The surface this binder covers runs across helices, strands and loops of its target, a nitroreductase family deazaflavin-dependent oxidoreductase from Actinomycetes. It mixes aromatic and aliphatic side chains with glycine-rich backbone and scattered charges. Against it lies a 64-residue minibinder, which makes most of its contacts through its third helix.

Here is the target: MDNDEIVQAFRANDGEVGGLWEGKTLVLLHHVGRRSGKQFVAPLVAAPDGDTYVVCGSVGGADEDPQWVANLEAGTGPATIELGPATFTVDYDVIRPGDQRWAETYEVWREYWPATRDYEKKTQRRFPMVRLHVPPSA

And here is the starting binder: MSIEEITEKDFFEFAKANMHLNEKEVVSKLMREKGIPESSREKARVLFYIVAEAFLQYGYFKFN

The two are predicted to dock like this:
Amino acid sequence: MDNDEIVQAFRANDGEVGGLWEGKTLVLLHHVGRRSGKQFVAPLVAAPDGDTYVVCGSVGGADEDPQWVANLEAGTGPATIELGPATFTVDYDVIRPGDQRWAETYEVWREYWPATRDYEKKTQRRFPMVRLHVPPSA
Amino acid sequence: MSIEEITEKDFFEFAKANMHLNEKEVVSKLMREKGIPESSREKARVLFYIVAEAFLQYGYFKFN
Repeated sequence: MDNDEIVQAFRANDGEVGGLWEGKTLVLLHHVGRRSGKQFVAPLVAAPDGDTYVVCGSVGGADEDPQWVANLEAGTGPATIELGPATFTVDYDVIRPGDQRWAETYEVWREYWPATRDYEKKTQRRFPMVRLHVPPSA
Repeated sequence: MSIEEITEKDFFEFAKANMHLNEKEVVSKLMREKGIPESSREKARVLFYIVAEAFLQYGYFKFN
């Protein structure tokens, strides 16, 4: 199953892809290429934190940030996400290393996806994150 | 076989063939089929999560 197939499975099953990601919350992040204007959809693990979700640009410890971080940073907001069976328009905070919120936000992420501690050893890159503010469903 | 002999690419292909299985099932299956000792289970779990996240953001780009 590749990226497009993951998106299709997400949509067909109310946000539940299962298999390798059983027990993890996924989100589909819509983002717009800051140079191209093209629309993209990125499936991401979303760490719940109260009424928010933290997504991380860790990419399994790859040496380069994923494009969706910079695309959201360049955008004027808000962002569109798919979560469960619903689509939300959400405010978001891009949290780069050096932001005073980074360490606390990273701890939220690492608690949800602990393998991140091993990703840190693979690269000199410190991972940017985005906090998604999901409105109450009522 | 030792877990250190399993590359991220090897695990990626293994996980791709077993995408319907959850983490426990994939890790246990890999360890059984490759003869990886139980003492290495945590290292195998870490490799699983590296690969599982890579599937979401890069699909095959990183390993192809």

Every structure and every effect on binding that we discuss is computed, with nothing measured. Each mutant carries one substitution in the binder and is compared with the template, the best design up to that point.

## Mutant 1: E53->L

We begin in the third helix with E53->L, and predicted affinity falls sharply. The glutamate hydrogen-bonds to the target's S58, W113 and Y119 and to the backbone of its V59. With leucine, the binder finds no reliable placement. A hydrocarbon side chain cannot make those bonds, which probably explains the loss.

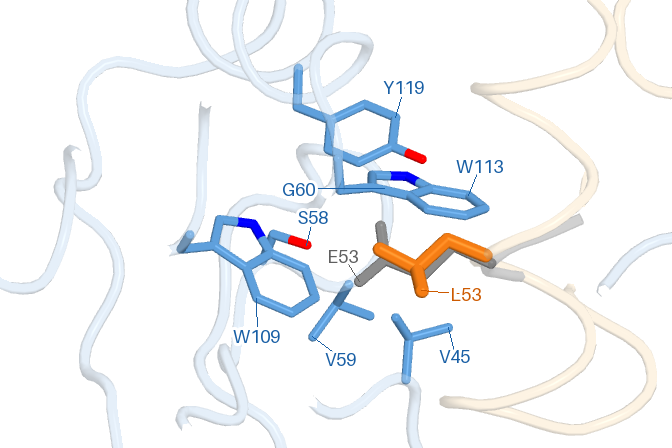
E53->L near target S58, V59, W113 and Y119, with the old side chain gray, the new one orange and target residues blue, as in all close-ups. Here and below, any dashes link polar atoms that lie close in one sampled model; the description keeps to bonds found in a majority of the models.

## Mutant 2: F55->I

F55->I, in the same helix, is predicted to boost binding. Phenylalanine rests against target L20 and W21, while isoleucine keeps only W21. Elsewhere, binder M19, Y60 and F61 gain contacts with target I6, P66 and A62, respectively, although binder E53 gives up its hydrogen bond to target W113. The smaller side chain may let the binder settle more favorably. This mutant becomes the template.

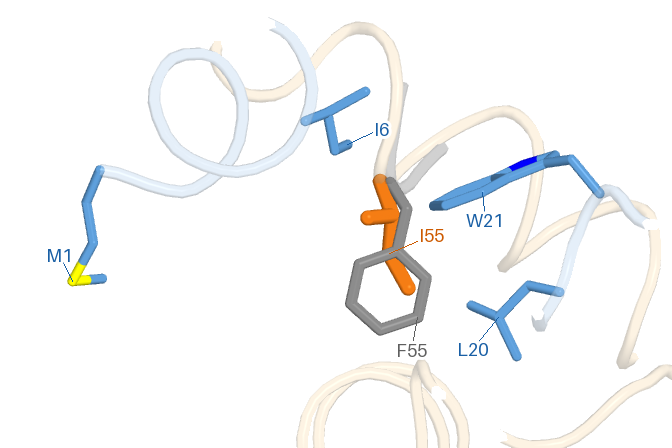
F55->I beside target M1, I6, L20 and W21.

## Mutant 3: Y58->H

With Y58->H, predicted affinity stays about level. Both rings only graze target N3 from the loop after the third helix, so there seems little to gain or lose. Binder F61 lets go of target A62 at no evident cost, and we keep the template.

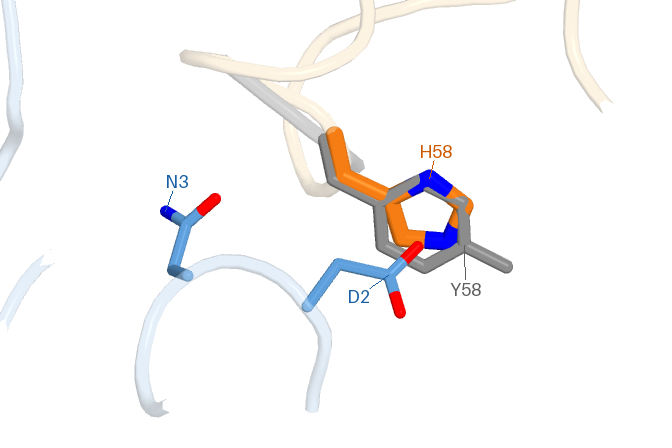
Y58->H near target D2 and N3.

## Mutant 4: L56->W

L56->W is predicted to diminish binding severely. From the third helix, leucine nestles among target I6, W21, L26, P43 and L44, while its backbone hydrogen-bonds to target N3. The tryptophan mutant has no trustworthy bound arrangement. Tryptophan is hydrophobic too, so the likely trouble is fitting its broad, rigid ring into this pocket.

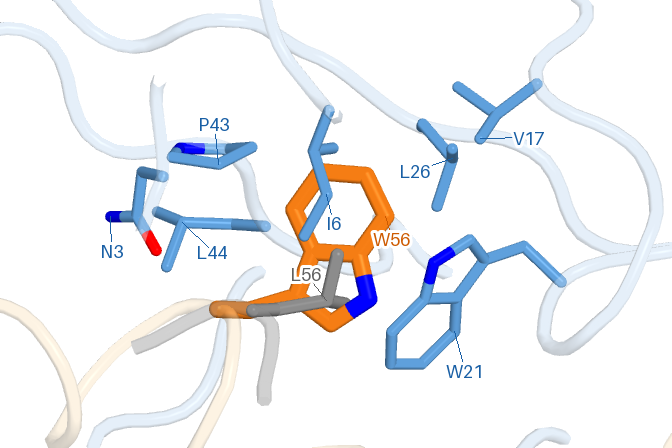
L56->W among target I6, W21, L26, P43 and L44.

## Mutant 5: K62->L

Next is K62->L, which leaves predicted affinity essentially unchanged. Neither side chain holds a lasting contact with the target from this loop position, though binder Y60 loses touch with target P66. The charge appears to matter little here, and the template keeps its lysine.

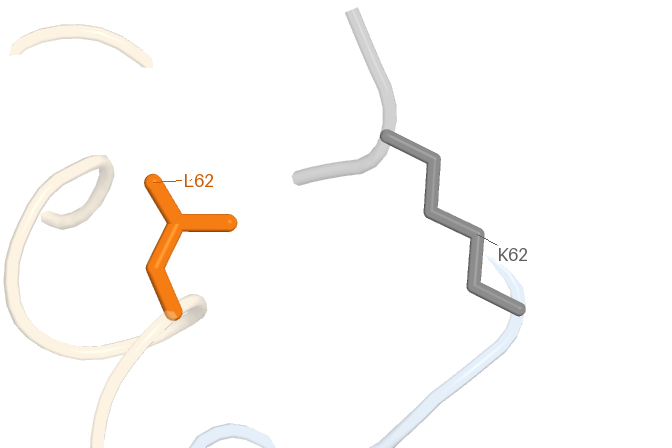
K62->L, with the earlier binder superimposed on the new pose and no target residue near enough to draw.

## Mutant 6: I55->V

Back at position 55, we try I55->V, and predicted affinity decreases steeply. Valine still meets target W21, but binder M19 loses target L20 and binder Y60 loses target P66. Since isoleucine outperforms both a larger and a smaller residue, this spot may need a precise fit. The local contacts alone do not explain so large a drop.

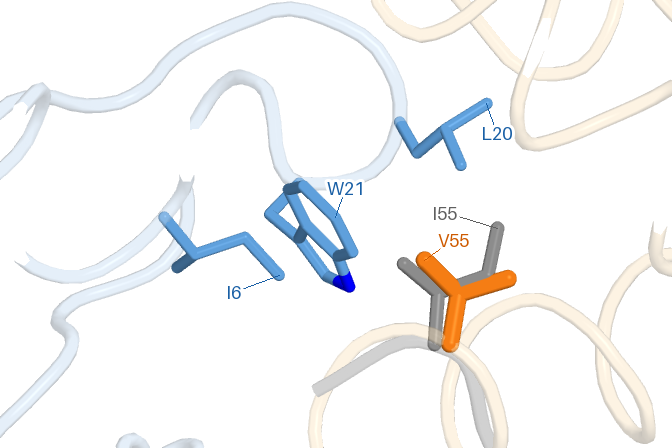
I55->V beside target I6, L20 and W21.

## Mutant 7: A54->R

For A54->R, predicted affinity rises. Alanine, in the third helix, makes no persistent contact. Arginine reaches a target loop, lies against V59 and hydrogen-bonds to the backbone of V59 and G60, while binder Q57 gives up its own contact with that valine. A long side chain tipped with hydrogen-bond donors plausibly suits this exposed backbone. Our template now carries both I55 and R54.

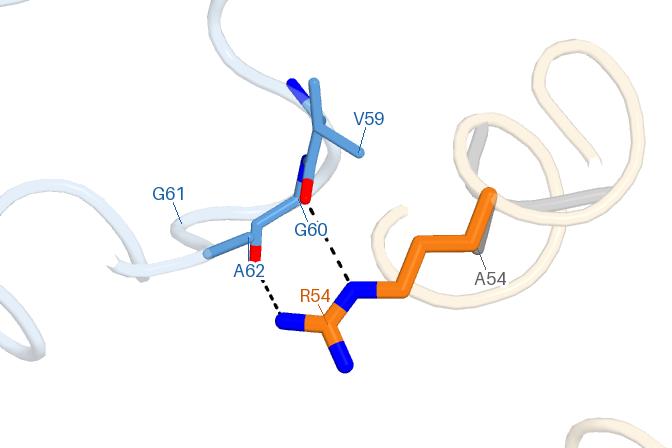
A54->R next to target V59, G60, G61 and A62.

## Mutant 8: A52->V

A52->V is predicted to diminish binding. Alanine, also in the third helix, hydrogen-bonds through its backbone to target W21. Valine keeps that bond and adds side-chain contacts with target L20, W21 and W113. Farther away, however, binder Y60 and F63 lose backbone hydrogen bonds to target Q67 and N71, and binder E42 approaches the like-charged target D118. The extra bulk may nudge the binder out of position, so alanine stays.

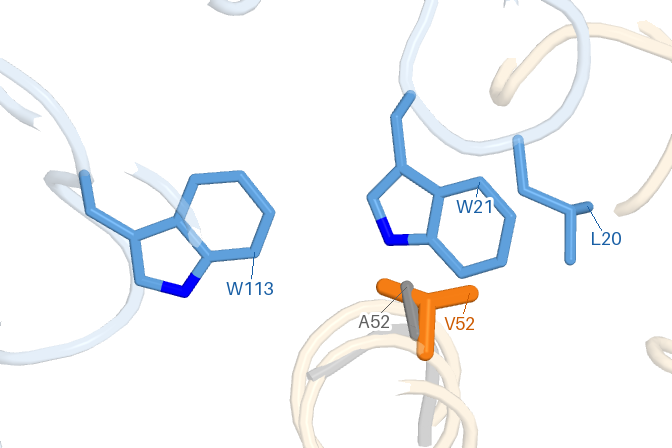
A52->V among target L20, W21 and W113.

## Mutant 9: E8->K

When E8->K reverses a charge in the first helix, predicted affinity decreases. Glutamate forms a salt bridge with target K122, whereas lysine finds no regular partner. Contacts appear elsewhere, including binder M19 with target M1, but they apparently cannot make up for the lost charge pair.

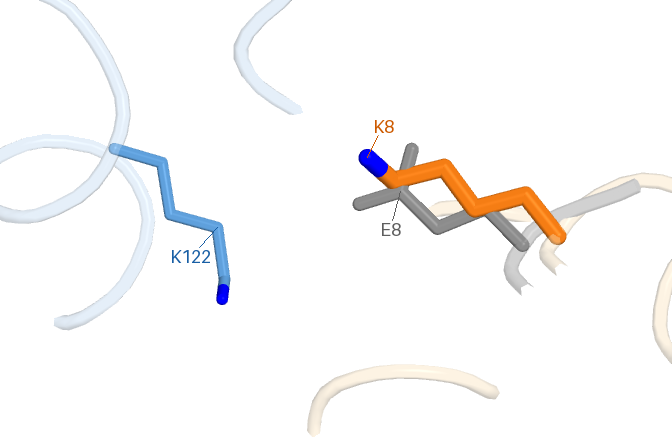
E8->K and target K122.

## Mutant 10: R54->N

R54->N brings a large fall in predicted affinity. Arginine's bonds to the backbone of target V59 and G60 disappear, and asparagine makes no stable contact in their place. Binder Y60 also loses target V59, P66 and Q67, despite new backbone hydrogen bonds elsewhere. Asparagine can donate hydrogen bonds but, like alanine, is probably too short to reach the loop.

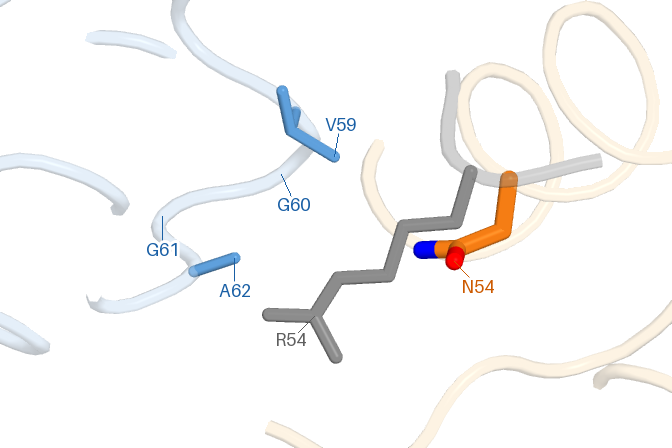
R54->N next to target V59, G60, G61 and A62.

## Mutant 11: A52->E

With A52->E, predicted affinity falls a long way. Alanine offers its backbone hydrogen bond to target W21, but with glutamate the complex cannot be modelled with confidence. Taken with the valine result, this suggests that space is tight, and that a charge among the target's hydrophobic side chains adds a further penalty.

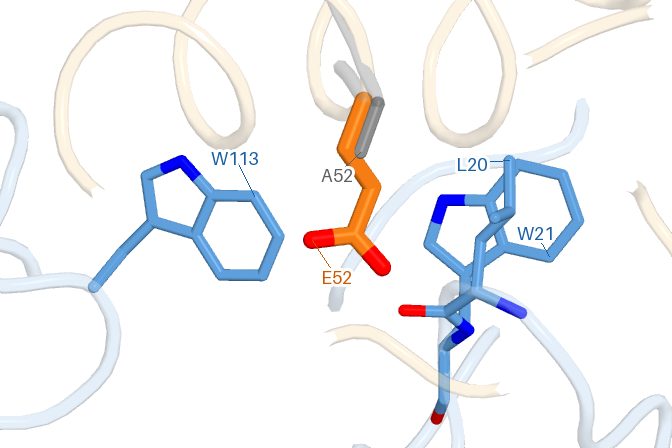
A52->E, superimposed on the earlier design's pose, near target L20, W21 and W113.

## Mutant 12: F63->W

Near the binder's C-terminus, F63->W has little effect on predicted binding. Phenylalanine leans on target H31 and F40, and its backbone hydrogen-bonds to target N71. Tryptophan holds none of these contacts, and backbone bonds from binder Y60 to target Q67 and from binder N64 to target R34 and R35 go too. The very end of the chain may contribute less than its contacts suggest. The template stands.

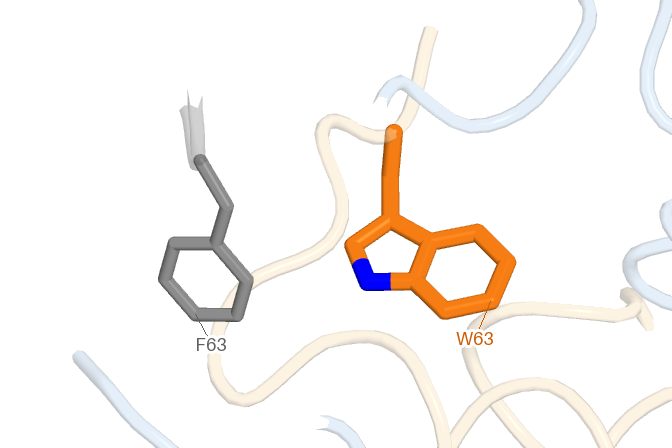
F63->W, with the earlier binder overlaid on the new pose and no target residue within drawing range.

## Mutant 13: L21->E

L21->E, in the loop after the first helix, is predicted to diminish binding greatly. Leucine's backbone hydrogen-bonds to the backbone of target L20, while glutamate only brushes target G19 and L20. Binder N22 also loses target E22, and binder Y60 loses target V59 and P66. Because the broken bond belongs to the backbone, the leucine side chain may act indirectly, by holding the loop in shape.

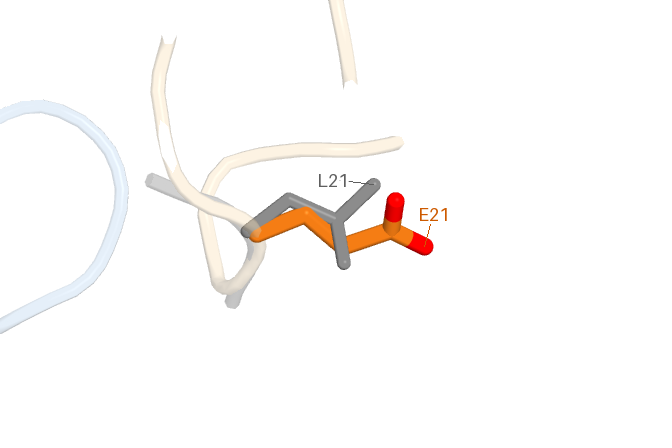
L21->E, with no target residue close enough to appear.

## Mutant 14: N22->D

One residue along, predicted affinity holds roughly steady with N22->D. Asparagine sits against target E22, and aspartate only skims target G19 and E22. We might expect two acids to repel, but this loose contact seems to tolerate the charge. We keep asparagine.

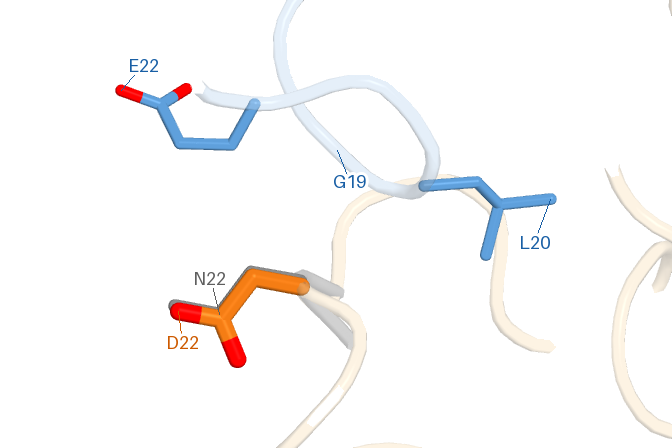
N22->D near target G19, L20 and E22.

## Mutant 15: N18->M

After N18->M, in the first helix, predicted affinity decreases dramatically. Both side chains make only glancing contact with target L20, yet the binder shifts on the target. Binder M19 loses target I6 and binder Y60 loses target V59 and P66, while binder Y58 picks up that valine. The contacts at position 18 do not explain the shift.

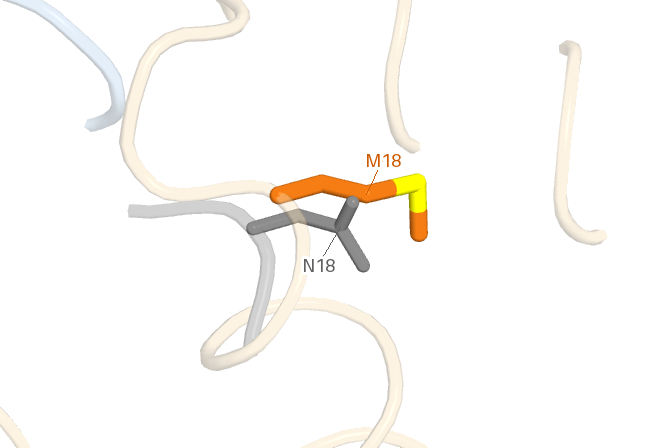
N18->M, with no target residue near enough to be shown.

## Mutant 16: E53->F

E53->F is predicted to diminish binding by a wide margin. In the template, glutamate hydrogen-bonds to target S58 and Y119 and to the backbone of target V59 and G60. Phenylalanine trades those bonds for contacts with target V45, S58, V59, W109, W113 and Y119, and binder R54 slips out of side-chain contact with that valine. As with leucine, hydrophobic bulk seems unable to replace the polar network.

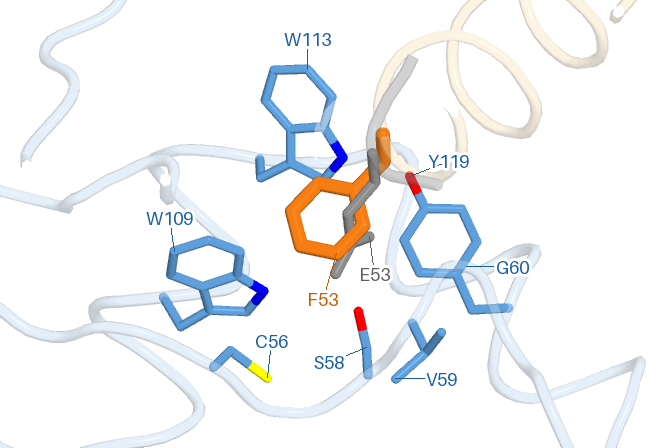
E53->F among target S58, V59, G60, W109, W113 and Y119.

## What this target wants

The best design overall carries A54->R/F55->I. Its predicted affinity is far above that of the start, and its interface is modelled with confidence.

Here is its sequence: MSIEEITEKDFFEFAKANMHLNEKEVVSKLMREKGIPESSREKARVLFYIVAERILQYGYFKFN

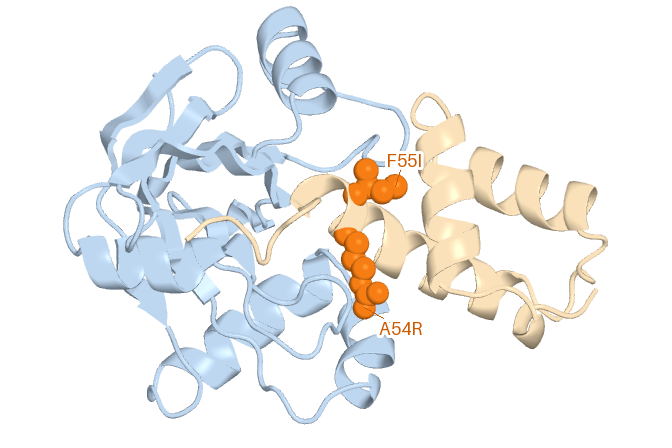
The whole final complex, with the target pale blue, the binder pale orange and the side chains changed from the start as orange spheres.

The predictions favor an interface built on binder positions 52 to 56. They call for a small residue, alanine, at 52, and glutamate at 53 to hydrogen-bond with target S58, Y119 and the nearby backbone. At 54 they favor arginine, long enough to reach target V59 and G60. Isoleucine does best at 55, against target W21, and leucine suits the hydrophobic pocket at 56.

Outside that helix, they favor glutamate at binder position 8, opposite target K122, and keeping binder N18 and L21, despite their sparse contacts. Binder positions 22, 58, 62 and 63 tolerate the substitutions tried.

The changes they disfavor are added bulk at 52 or 56, acids at 21 or 52, a positive charge at 8, hydrophobic replacements at 18 or 53, and shorter side chains at 54 or 55. On this surface, the predictions reward the right size and well-placed hydrogen bonds more than extra contact.